Biochemist: What is the target, and where on it does the binder sit?

Structural biologist: It is the trafficking protein particle complex subunit 2-like protein from the Chlorella clade of green algae, possibly just one domain of it. Its relatives belong to complexes that help tether transport vesicles to membranes. The site centres on a target helix with greasy, small and charged residues side by side. Strands and loops border it, adding prolines and acidic groups.

Biochemist: These are the two chains we start from.
Target: MIVAAAVIAPNNSPLYLSTFGGEDDSARLSTLVHCSLDVVEEKVAAGLRGTAPGDGPDAYLGLLSAEDELKVFGFVTNTRVKLVAVVDDPVVKDDEMRAIFRRMHAAFVDAVSNPFYQQGAPLVSPRFDASIRTIATSLGAS
Starting binder: SEEEEEEIRRILRRLRELLDRNGDPRSIYEELNELFREFRRMVRRMRRRGESFLYDPEILRAFIILYQLQMEVWRRLQ

The predicted pose of the binder on its target:
């Protein structure tokens, strides 16, 4: 189950961060996302050297961090926007997470294509939030 | 640990100083990002020692305050 999702600007400012657990988990999940960003930057640097190429400039980064029963996965766009998902599922596979990030990325592109969206601003979009929540509930459903 | 508690207090003190300043929001935002980097370095050192931040209320509170200020400062930049 995806319990948190985030969109993070290249300068590590959060553009979107939602948790899907109770309020008691929100601080833990948010902190976990933020503290995984150093791993994103490390993997991006390695990918620029061609050590883990994707199909193009966008790249699935895989597992960033694991703590307790939580796993943090990452994806970076060609514009260095970071997509992050926290999963509470011990058996999640990379192919499942790749599909999740492709859908998150498509939703992000749709949201930032809005002519009223200012580049680099927080994503305050009920449509985007609804899309992410639908994606988060789809893990393991197929 | 007592080292992380002292680092949290230092981060919160600098955060308080940023809250009281009526400077350029862009400059405040950049200093805030530096505090986030310091926060991440602290957590990374904890992880190397096998310590977890997930159940440390001081660390979680420090992050929430940093995050709330970042959203506030960003609103001023619009």
């Amino acid at each position: 189950m995806i319990v948190a999702a985030a969109v993070i600007a290249p300068n590590n400012s959060p553009l979107y961060l939602s948790t899907f657990g109770g309020e008691d988990d929100s601080a833990r999940l948010s902190t976990l996302v933020h503290c995984s960003l150093d791993v994103v930057e490390e993997k991006v640097a390695a990918g620029l050297r061609g050590t883990a190429p994707g199909d193009g400039p966008d790249a699935y980064l895989g597992l960033l961090s694991a703590e307790d029963e939580l796993k943090v996965f990452g994806f970076v766009t060609n514009t260095r926007v970071k997509l992050v998902a926290v999963v509470d599922d011990p058996v999640v596979k990379d192919d499942e997470m790749r599909a999740i990030f492709r859908r998150m990325h498509a939703a992000f592109v749709d949201a930032v294509s809005n002519p009223f969206y200012q580049q680099g601003a927080p994503l305050v979009s009920p449509r985007f939030d609804a899309s992410i929540r639908t994606i988060a509930t789809s893990l393991g459903a197929s | 640990s007592e080292e992380e508690e002292e680092e949290i207090r230092r981060i919160l003190r600098r955060l308080r100083e940023l809250l009281d300043r009526n400077g350029d929001p862009r400059s405040i935002y950049e200093e805030l990002n530096e505090l986030f980097r310091e926060f991440r370095r602290m957590v990374r050192r904890m992880r190397r020692r096998g310590e977890s931040f997930l159940y440390d209320p001081e660390i979680l509170r420090a992050f929430i305050i940093l995050y709330q200020l970042q959203m506030e400062v960003w609103r001023r930049l619009q």

Structural biologist: The binder is a 78-residue minibinder that uses its second helix, its third helix and the loop between them. Everything we say about binding, better or worse, is read from predicted structures and their interface scores, not from a bench measurement.

Biochemist: The first candidate is F36->H + M71->F. In the starting design, helix 2's F36 packs on the target's H34, and helix 3's M71 packs on the target's P122. Judge the variant: does predicted binding to the target drop?

Structural biologist: Yes, it is predicted to drop, and by a lot, so the starting design remains the baseline. The model no longer places the binder reliably, so there are no new contacts to read. Histidine is more polar than phenylalanine, which may cost greasy contact at 36, but the two swaps can't be separated.

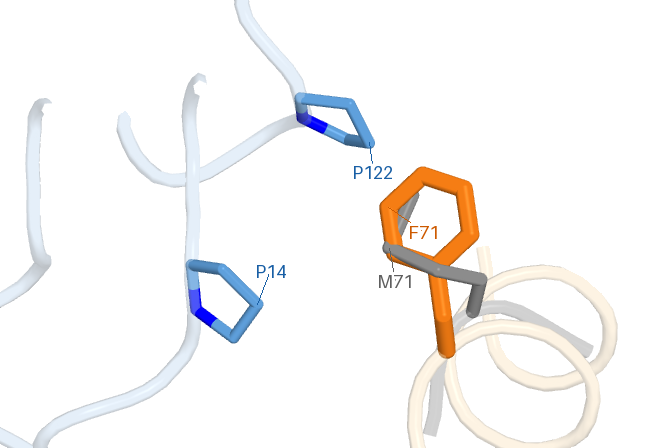
Close-up of M71->F, with the old side chain in gray, the new one in orange and the target's P14 and P122 in blue. These views use one predicted model apiece and draw its polar contacts as dashes; the text goes by what most predictions agree on, which may be fewer bonds.

Biochemist: Next is Y29->M + S52->N. Y29, on helix 2, hydrogen-bonds to the target's S13. S52, in the loop, hydrogen-bonds to the target's E67. I'd be much obliged if you could tell me whether this pair improves the predicted affinity.

Structural biologist: Yes, predicted affinity improves, and both swaps join the baseline. N52 now hydrogen-bonds to the target's D68 instead of E67, while M29 makes no lasting contact. Elsewhere, R47 loses its bond to the backbone of the target's C35, and L54 no longer packs on D68. On contacts alone, the gain isn't explained.

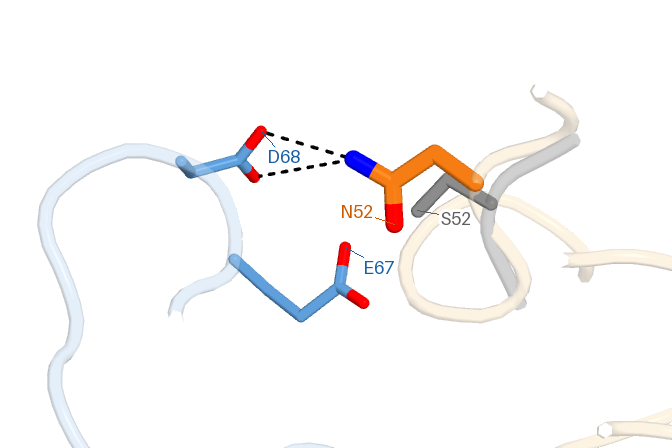
Close-up of S52->N beside the target's E67 and D68.

Biochemist: Now F36->Y + N52->K. F36 still lies against the target's H34, and N52 has its hydrogen bond to the target's D68. In which direction does the pair push predicted binding?

Structural biologist: Downward, and far. The baseline stays put. The binder has no dependable placement, so neither new side chain can be assigned a partner. Lysine's positive charge ought to suit D68, so charge alone doesn't explain the loss. Tyrosine's added hydroxyl at 36 may be unwelcome, but that is a guess.

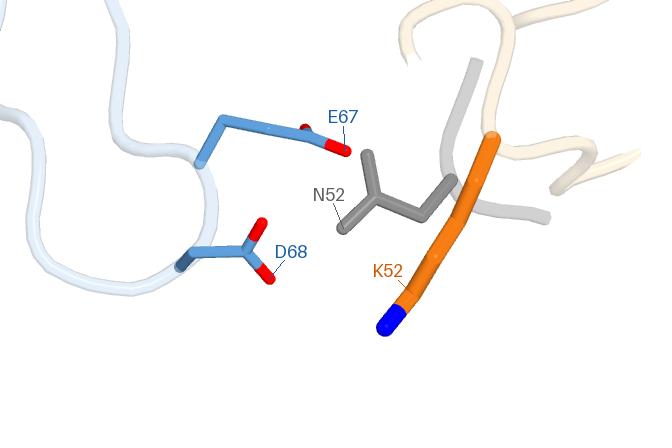
Close-up of N52->K beside the target's E67 and D68.

Biochemist: The next candidate is L60->N + F63->N, both on helix 3. L60 packs on the target's R28 and T31; F63 packs on the target's S30, T31 and H34. Judge it: does predicted binding drop?

Structural biologist: Yes, it drops heavily in the predictions, and the baseline is unchanged. The model can't settle on a docked arrangement. The likely reason is that two greasy side chains have become small polar ones, removing much of helix 3's hydrophobic surface.

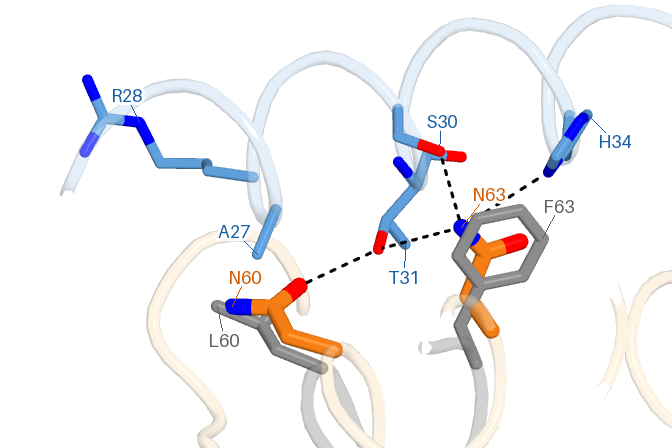
Close-up of F63->N and L60->N, with the target's A27, R28, S30, T31 and H34.

Biochemist: Then V43->M + F53->Y. V43, on helix 2, packs on the target's C35. F53, in the loop, packs on the target's T31, L32 and C35. Would you tell me whether this improves the predicted affinity?

Structural biologist: No, predicted affinity falls sharply, and neither swap is kept. Again the complex isn't placed with any confidence. Methionine is longer than valine and might crowd C35, while tyrosine brings a polar hydroxyl to a greasy patch. This candidate can't say which matters.

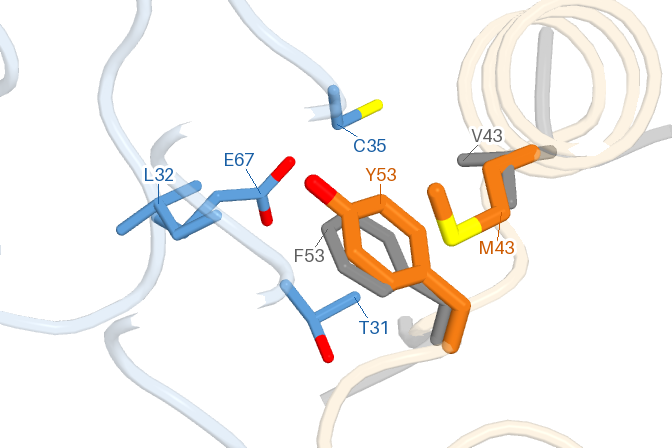
Close-up of F53->Y and V43->M, with the target's T31, L32, C35 and E67.

Biochemist: F53->Y comes back, this time with F36->L. The old contacts are the same: F36 on the target's H34, and F53 on the target's T31, L32 and C35. Which way does predicted binding go?

Structural biologist: Upward, a plain gain, and both swaps are carried forward. L36 still packs on H34. Y53 keeps T31 and C35 but gives up L32, which L54 now covers. M71 also picks up the target's P14, while R47 loses a hydrogen bond to the target's S65. Leucine probably works at 36 because it stays greasy. The result also shows that tyrosine at 53 can be tolerated, at least in this company.

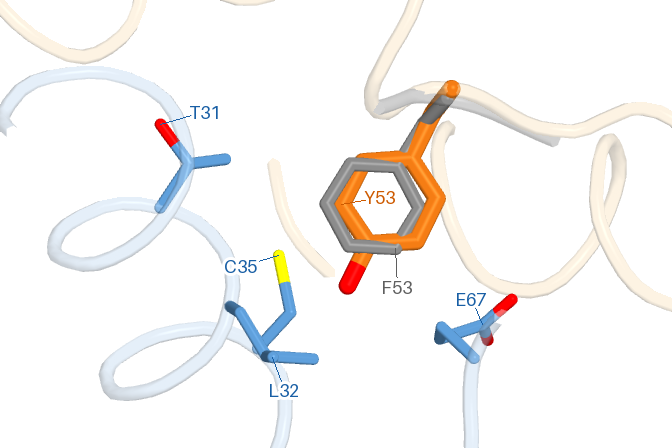
Close-up of F53->Y, with the target's T31, L32, C35 and E67.

Biochemist: Now R40->Y + L60->R. On helix 2, R40 hydrogen-bonds to the target's H34, packs on H34, C35 and D38, and forms a salt bridge with D38. L60 packs on the target's R28 and T31. Does predicted binding drop?

Structural biologist: Yes, steeply, and the baseline holds. No pose is reliable enough to show new contacts. Tyrosine can't replace arginine's positive charge opposite D38, and an arginine at 60 would bring a like charge towards the target's R28. Either could contribute.

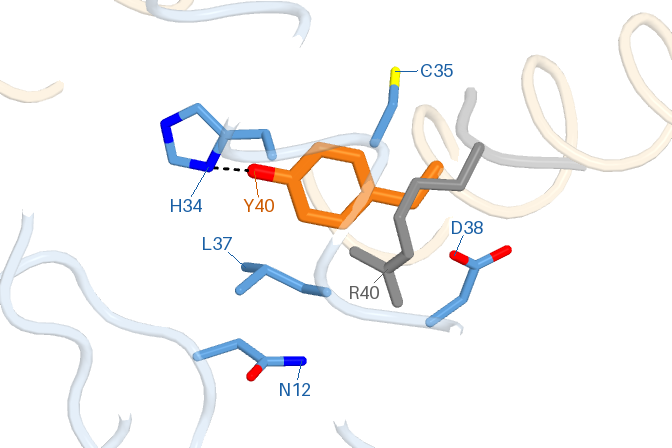
Close-up of R40->Y, with the target's N12, H34, C35, L37 and D38.

Biochemist: The next candidate is F39->Y + R40->I. F39 packs on the target's T31 and C35, and R40 has the H34 and D38 contacts you've just heard. Is the predicted affinity any better?

Structural biologist: No, it is far worse, so the baseline is kept. The binder's position is uncertain once more. Isoleucine has no charge to pair with D38, which is a reasonable suspect, though F39->Y may share the blame.

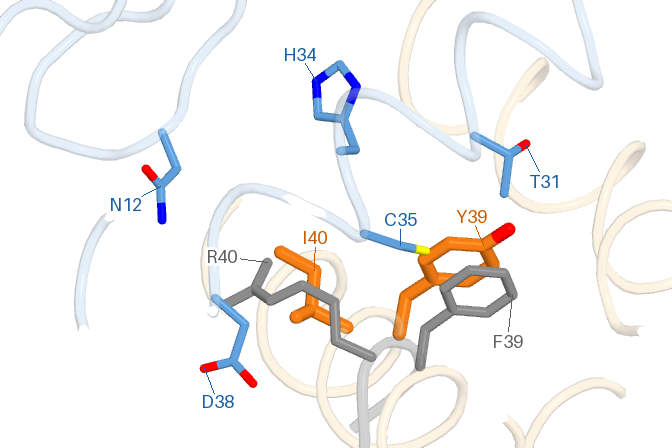
Close-up of R40->I and F39->Y, with the target's N12, T31, H34, C35 and D38.

Biochemist: Turn to L54->K + Q70->Y. L54, in the loop, packs on the target's R28, L32 and E67. Q70, on helix 3, packs on the target's P14. In which direction is binding predicted to move?

Structural biologist: Downward by a wide margin; nothing is adopted. The predicted complex is too unsure for a contact list. Lysine could attract E67, but it would also face R28's like charge and give up greasy contact with L32. What the bulkier tyrosine does at 70 remains unknown.

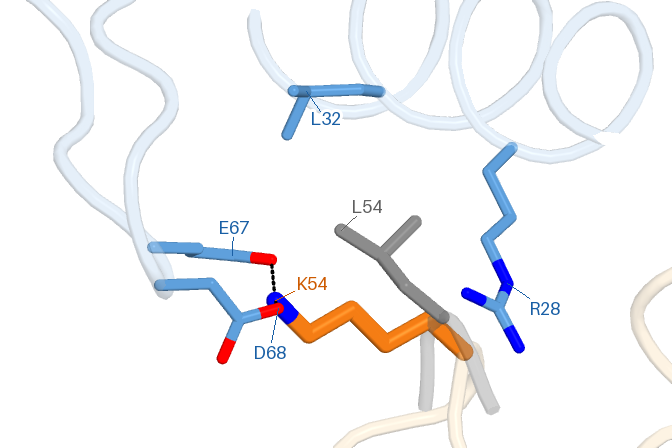
Close-up of L54->K, with the target's R28, L32, E67 and D68.

Biochemist: L54 is changed again in L54->V + Y67->L. It has the same three target partners, R28, L32 and E67, while Y67 packs on the target's P14. Judge the variant: does predicted binding drop?

Structural biologist: Yes, it drops a great deal, and the baseline stands. The model finds no trustworthy docking. Both replacements are greasy, so polarity isn't the issue. Valine is smaller than leucine, and leucine lacks tyrosine's aromatic ring, so lost reach or lost ring contact with P14 is plausible.

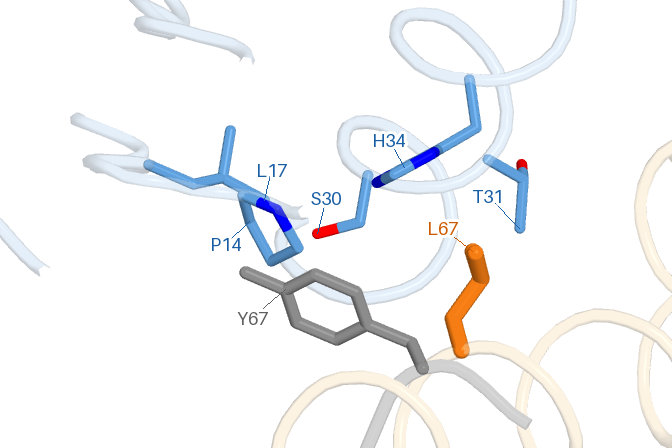
Close-up of Y67->L, with the target's P14, L17, S30, T31 and H34.

Biochemist: Next, N33->D + V43->Q, both on helix 2. N33 makes only slight contact with the target's N11, and V43 packs on the target's C35. I'd like to know whether this improves the predicted affinity.

Structural biologist: No, it falls far below the baseline, which we keep. The new side chains have no readable contacts because the placement is unreliable. Glutamine's polar end is a poor substitute for valine's greasy surface at C35. That seems the likelier problem, but N33->D isn't cleared.

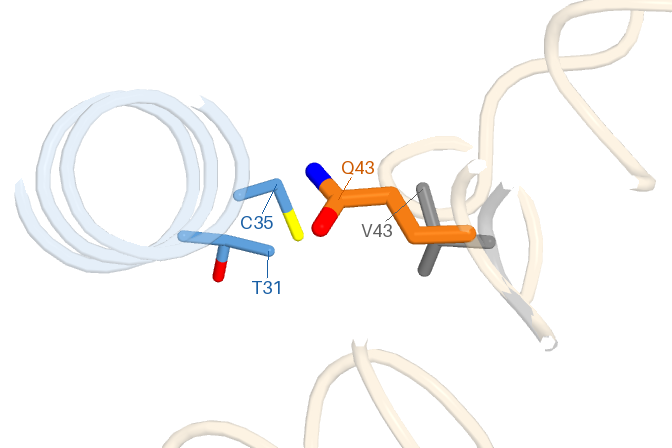
Close-up of V43->Q, with the variant laid onto the earlier design's pose and the target's T31 and C35 drawn.

Biochemist: Now R40->L + L60->N. R40 holds the target's H34 and D38 and also packs on C35; L60 packs on the target's R28 and T31. Which way does predicted binding go?

Structural biologist: Downward, and strongly. The baseline remains. There is no firm pose to inspect. Leucine drops the charge opposite D38, and asparagine puts polarity where a greasy side chain sat, so both changes look costly on paper.

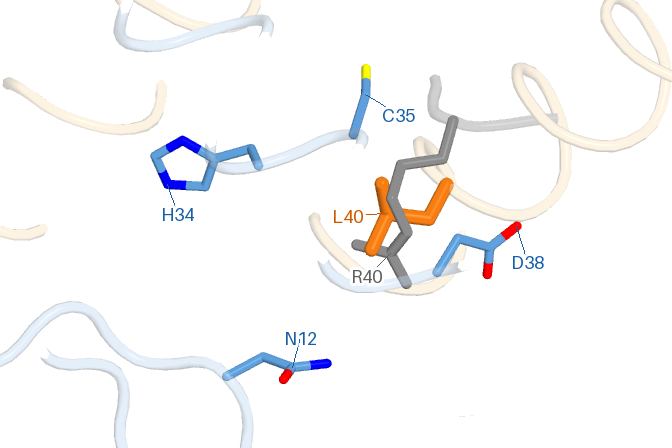
Close-up of R40->L, with the target's N12, H34, C35 and D38.

Biochemist: The next is Y55->K + L60->M. Y55, in the loop, hydrogen-bonds to and packs on the target's D68. L60 still packs on the target's R28 and T31. Does predicted binding drop?

Structural biologist: Yes, by a lot, and neither swap is kept. Here some contacts can be read. M60 holds R28 and T31 and adds the target's A27, but K55 only grazes D68. L36 loses H34, F39 loses T31, and R40 loses its hydrogen bond to H34. R44 gains a salt bridge with the target's E42, R47 regains its bond to the backbone of C35, and L54 reaches T31, yet the ranking still falls. A likely factor is the loss of tyrosine's broad aromatic contact at 55, which lysine's charge doesn't replace.

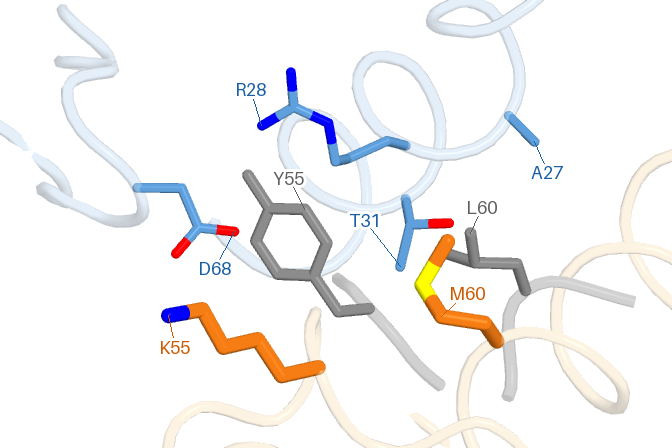
Close-up of L60->M and Y55->K, with the target's A27, R28, T31 and D68.

Biochemist: Consider L36->I + F63->I. L36 packs on the target's H34, and F63 on the target's S30, T31 and H34. Does this improve the predicted affinity?

Structural biologist: No, predicted affinity drops severely, and the baseline is untouched. The binder isn't confidently docked. Isoleucine is as greasy as leucine, so shape may matter at 36; at 63, an aromatic ring has been lost. The pair doesn't tell us which counts more.

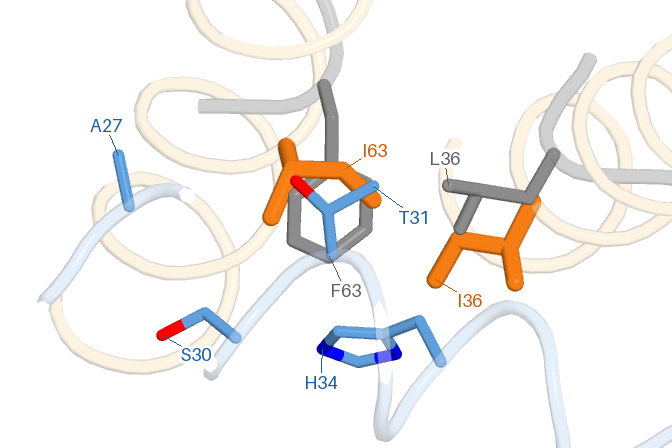
Close-up of F63->I and L36->I, with the target's A27, S30, T31 and H34.

Biochemist: Then R40->H + F63->M. R40 has its salt bridge to the target's D38 and its contacts with H34 and C35. F63 has its target partners S30, T31 and H34. In which direction is binding pushed?

Structural biologist: Downward again, by a large predicted margin, with no change to the baseline. The arrangement is too uncertain to interpret in detail. Histidine is shorter than arginine and often uncharged, so it probably makes a weaker partner for D38. Methionine also lacks phenylalanine's ring.

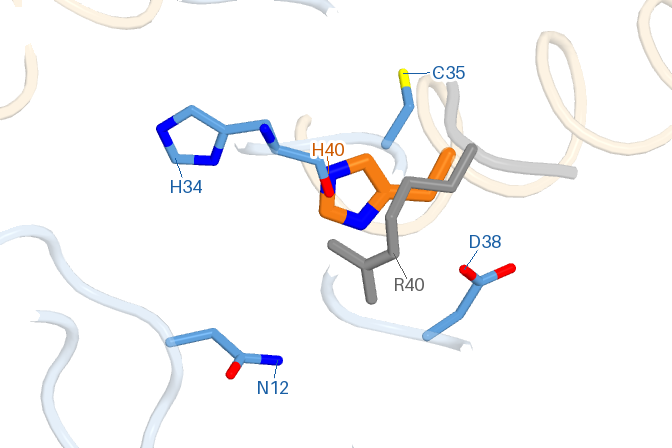
Close-up of R40->H, with the target's N12, H34, C35 and D38.

Biochemist: Helix 3 changes twice in I64->F + W74->I. I64 packs on the target's A27. W74 packs on the target's S13, L15 and P122 and hydrogen-bonds to the backbone of G120. Judge it: does predicted binding drop?

Structural biologist: No, it holds about steady, so the baseline is retained. F64 has no lasting target contact, and I74 keeps only S13. Y55 shifts its packing from D68 to R28 on the target. Despite those losses the ranking barely moves, and the contacts don't say why.

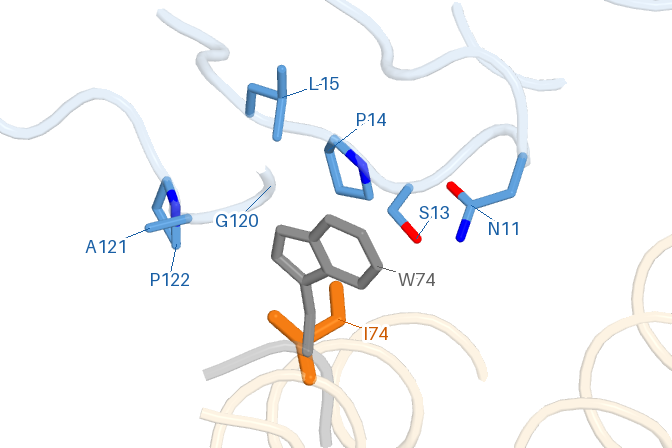
Close-up of W74->I, with the target's N11, S13, P14, L15, G120, A121 and P122.

Biochemist: Now N52->P + I64->T. N52 hydrogen-bonds to the target's D68, and I64 packs on the target's A27. Is the predicted affinity improved?

Structural biologist: No, it is much worse, and the baseline carries on. P52 has no steady partner, and T64 makes only faint contact with A27. L54 gains T31 and Y67 gains L17 on the target, without rescuing the candidate. Proline's side chain can't hydrogen-bond to D68, a probable part of the cost.

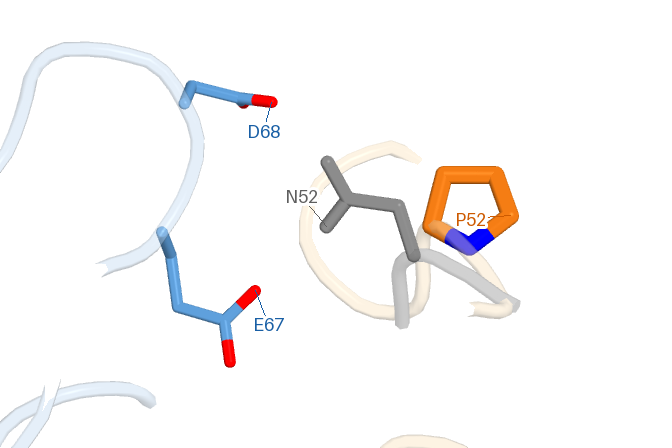
Close-up of N52->P, with the target's E67 and D68.

Biochemist: Next is G23->A + W74->M. G23 sits in a loop and has no steady target contact. W74 has the target's S13, L15 and P122, plus the bond to G120's backbone. Which way does predicted binding go?

Structural biologist: Upward, a plain improvement, and both swaps enter the baseline. A23 still touches nothing steadily. M74 packs on S13, P14, L15 and P122, gaining P14 but losing the bond to G120. Methionine's flexible, greasy side chain may suit this patch, though G23->A could also have helped.

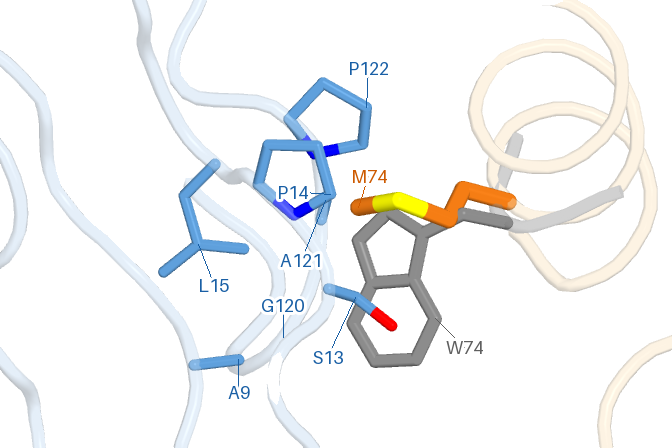
Close-up of W74->M, with the target's A9, S13, P14, L15, G120, A121 and P122.

Biochemist: So which design comes out on top overall?

Structural biologist: This latest one, with Y29->M, S52->N, F36->L, F53->Y, G23->A and W74->M together. It is predicted to be far better than the start, with a confident interface.
Best design: SEEEEEEIRRILRRLRELLDRNADPRSIMEELNELLREFRRMVRRMRRRGENYLYDPEILRAFIILYQLQMEVMRRLQ

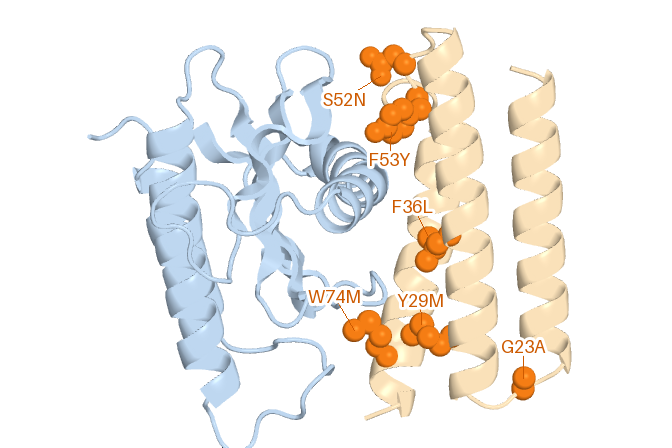
The whole final complex, with the target in pale blue, the binder in pale orange and the side chains that differ from the start as orange spheres.

Biochemist: What does this target want from a binder?

Structural biologist: The predictions favor a greasy core with charge at a few chosen points. On helix 2, keep arginine at 40 for the target's D38 and H34: tyrosine, isoleucine, leucine and histidine all sit in failing pairs. Leucine suits 36, while histidine, tyrosine and isoleucine each appear in losing candidates. Valine is the safe choice at 43, and phenylalanine at 39.

In the loop, favor asparagine at 52, leucine at 54 and tyrosine at 55. Tyrosine at 53 is acceptable, having appeared in one losing pair and one winning pair.

On helix 3, keep leucine at 60 and phenylalanine at 63 against the target's T31 and its neighbours, and tyrosine at 67 against P14. Position 74 is more forgiving: methionine came with a gain, and isoleucine with no change.

Avoid polar or charged side chains in the greasy core, and don't assume that a lysine near an acid will help. Because every candidate carried two swaps, each of these lessons is a lean, not a proof.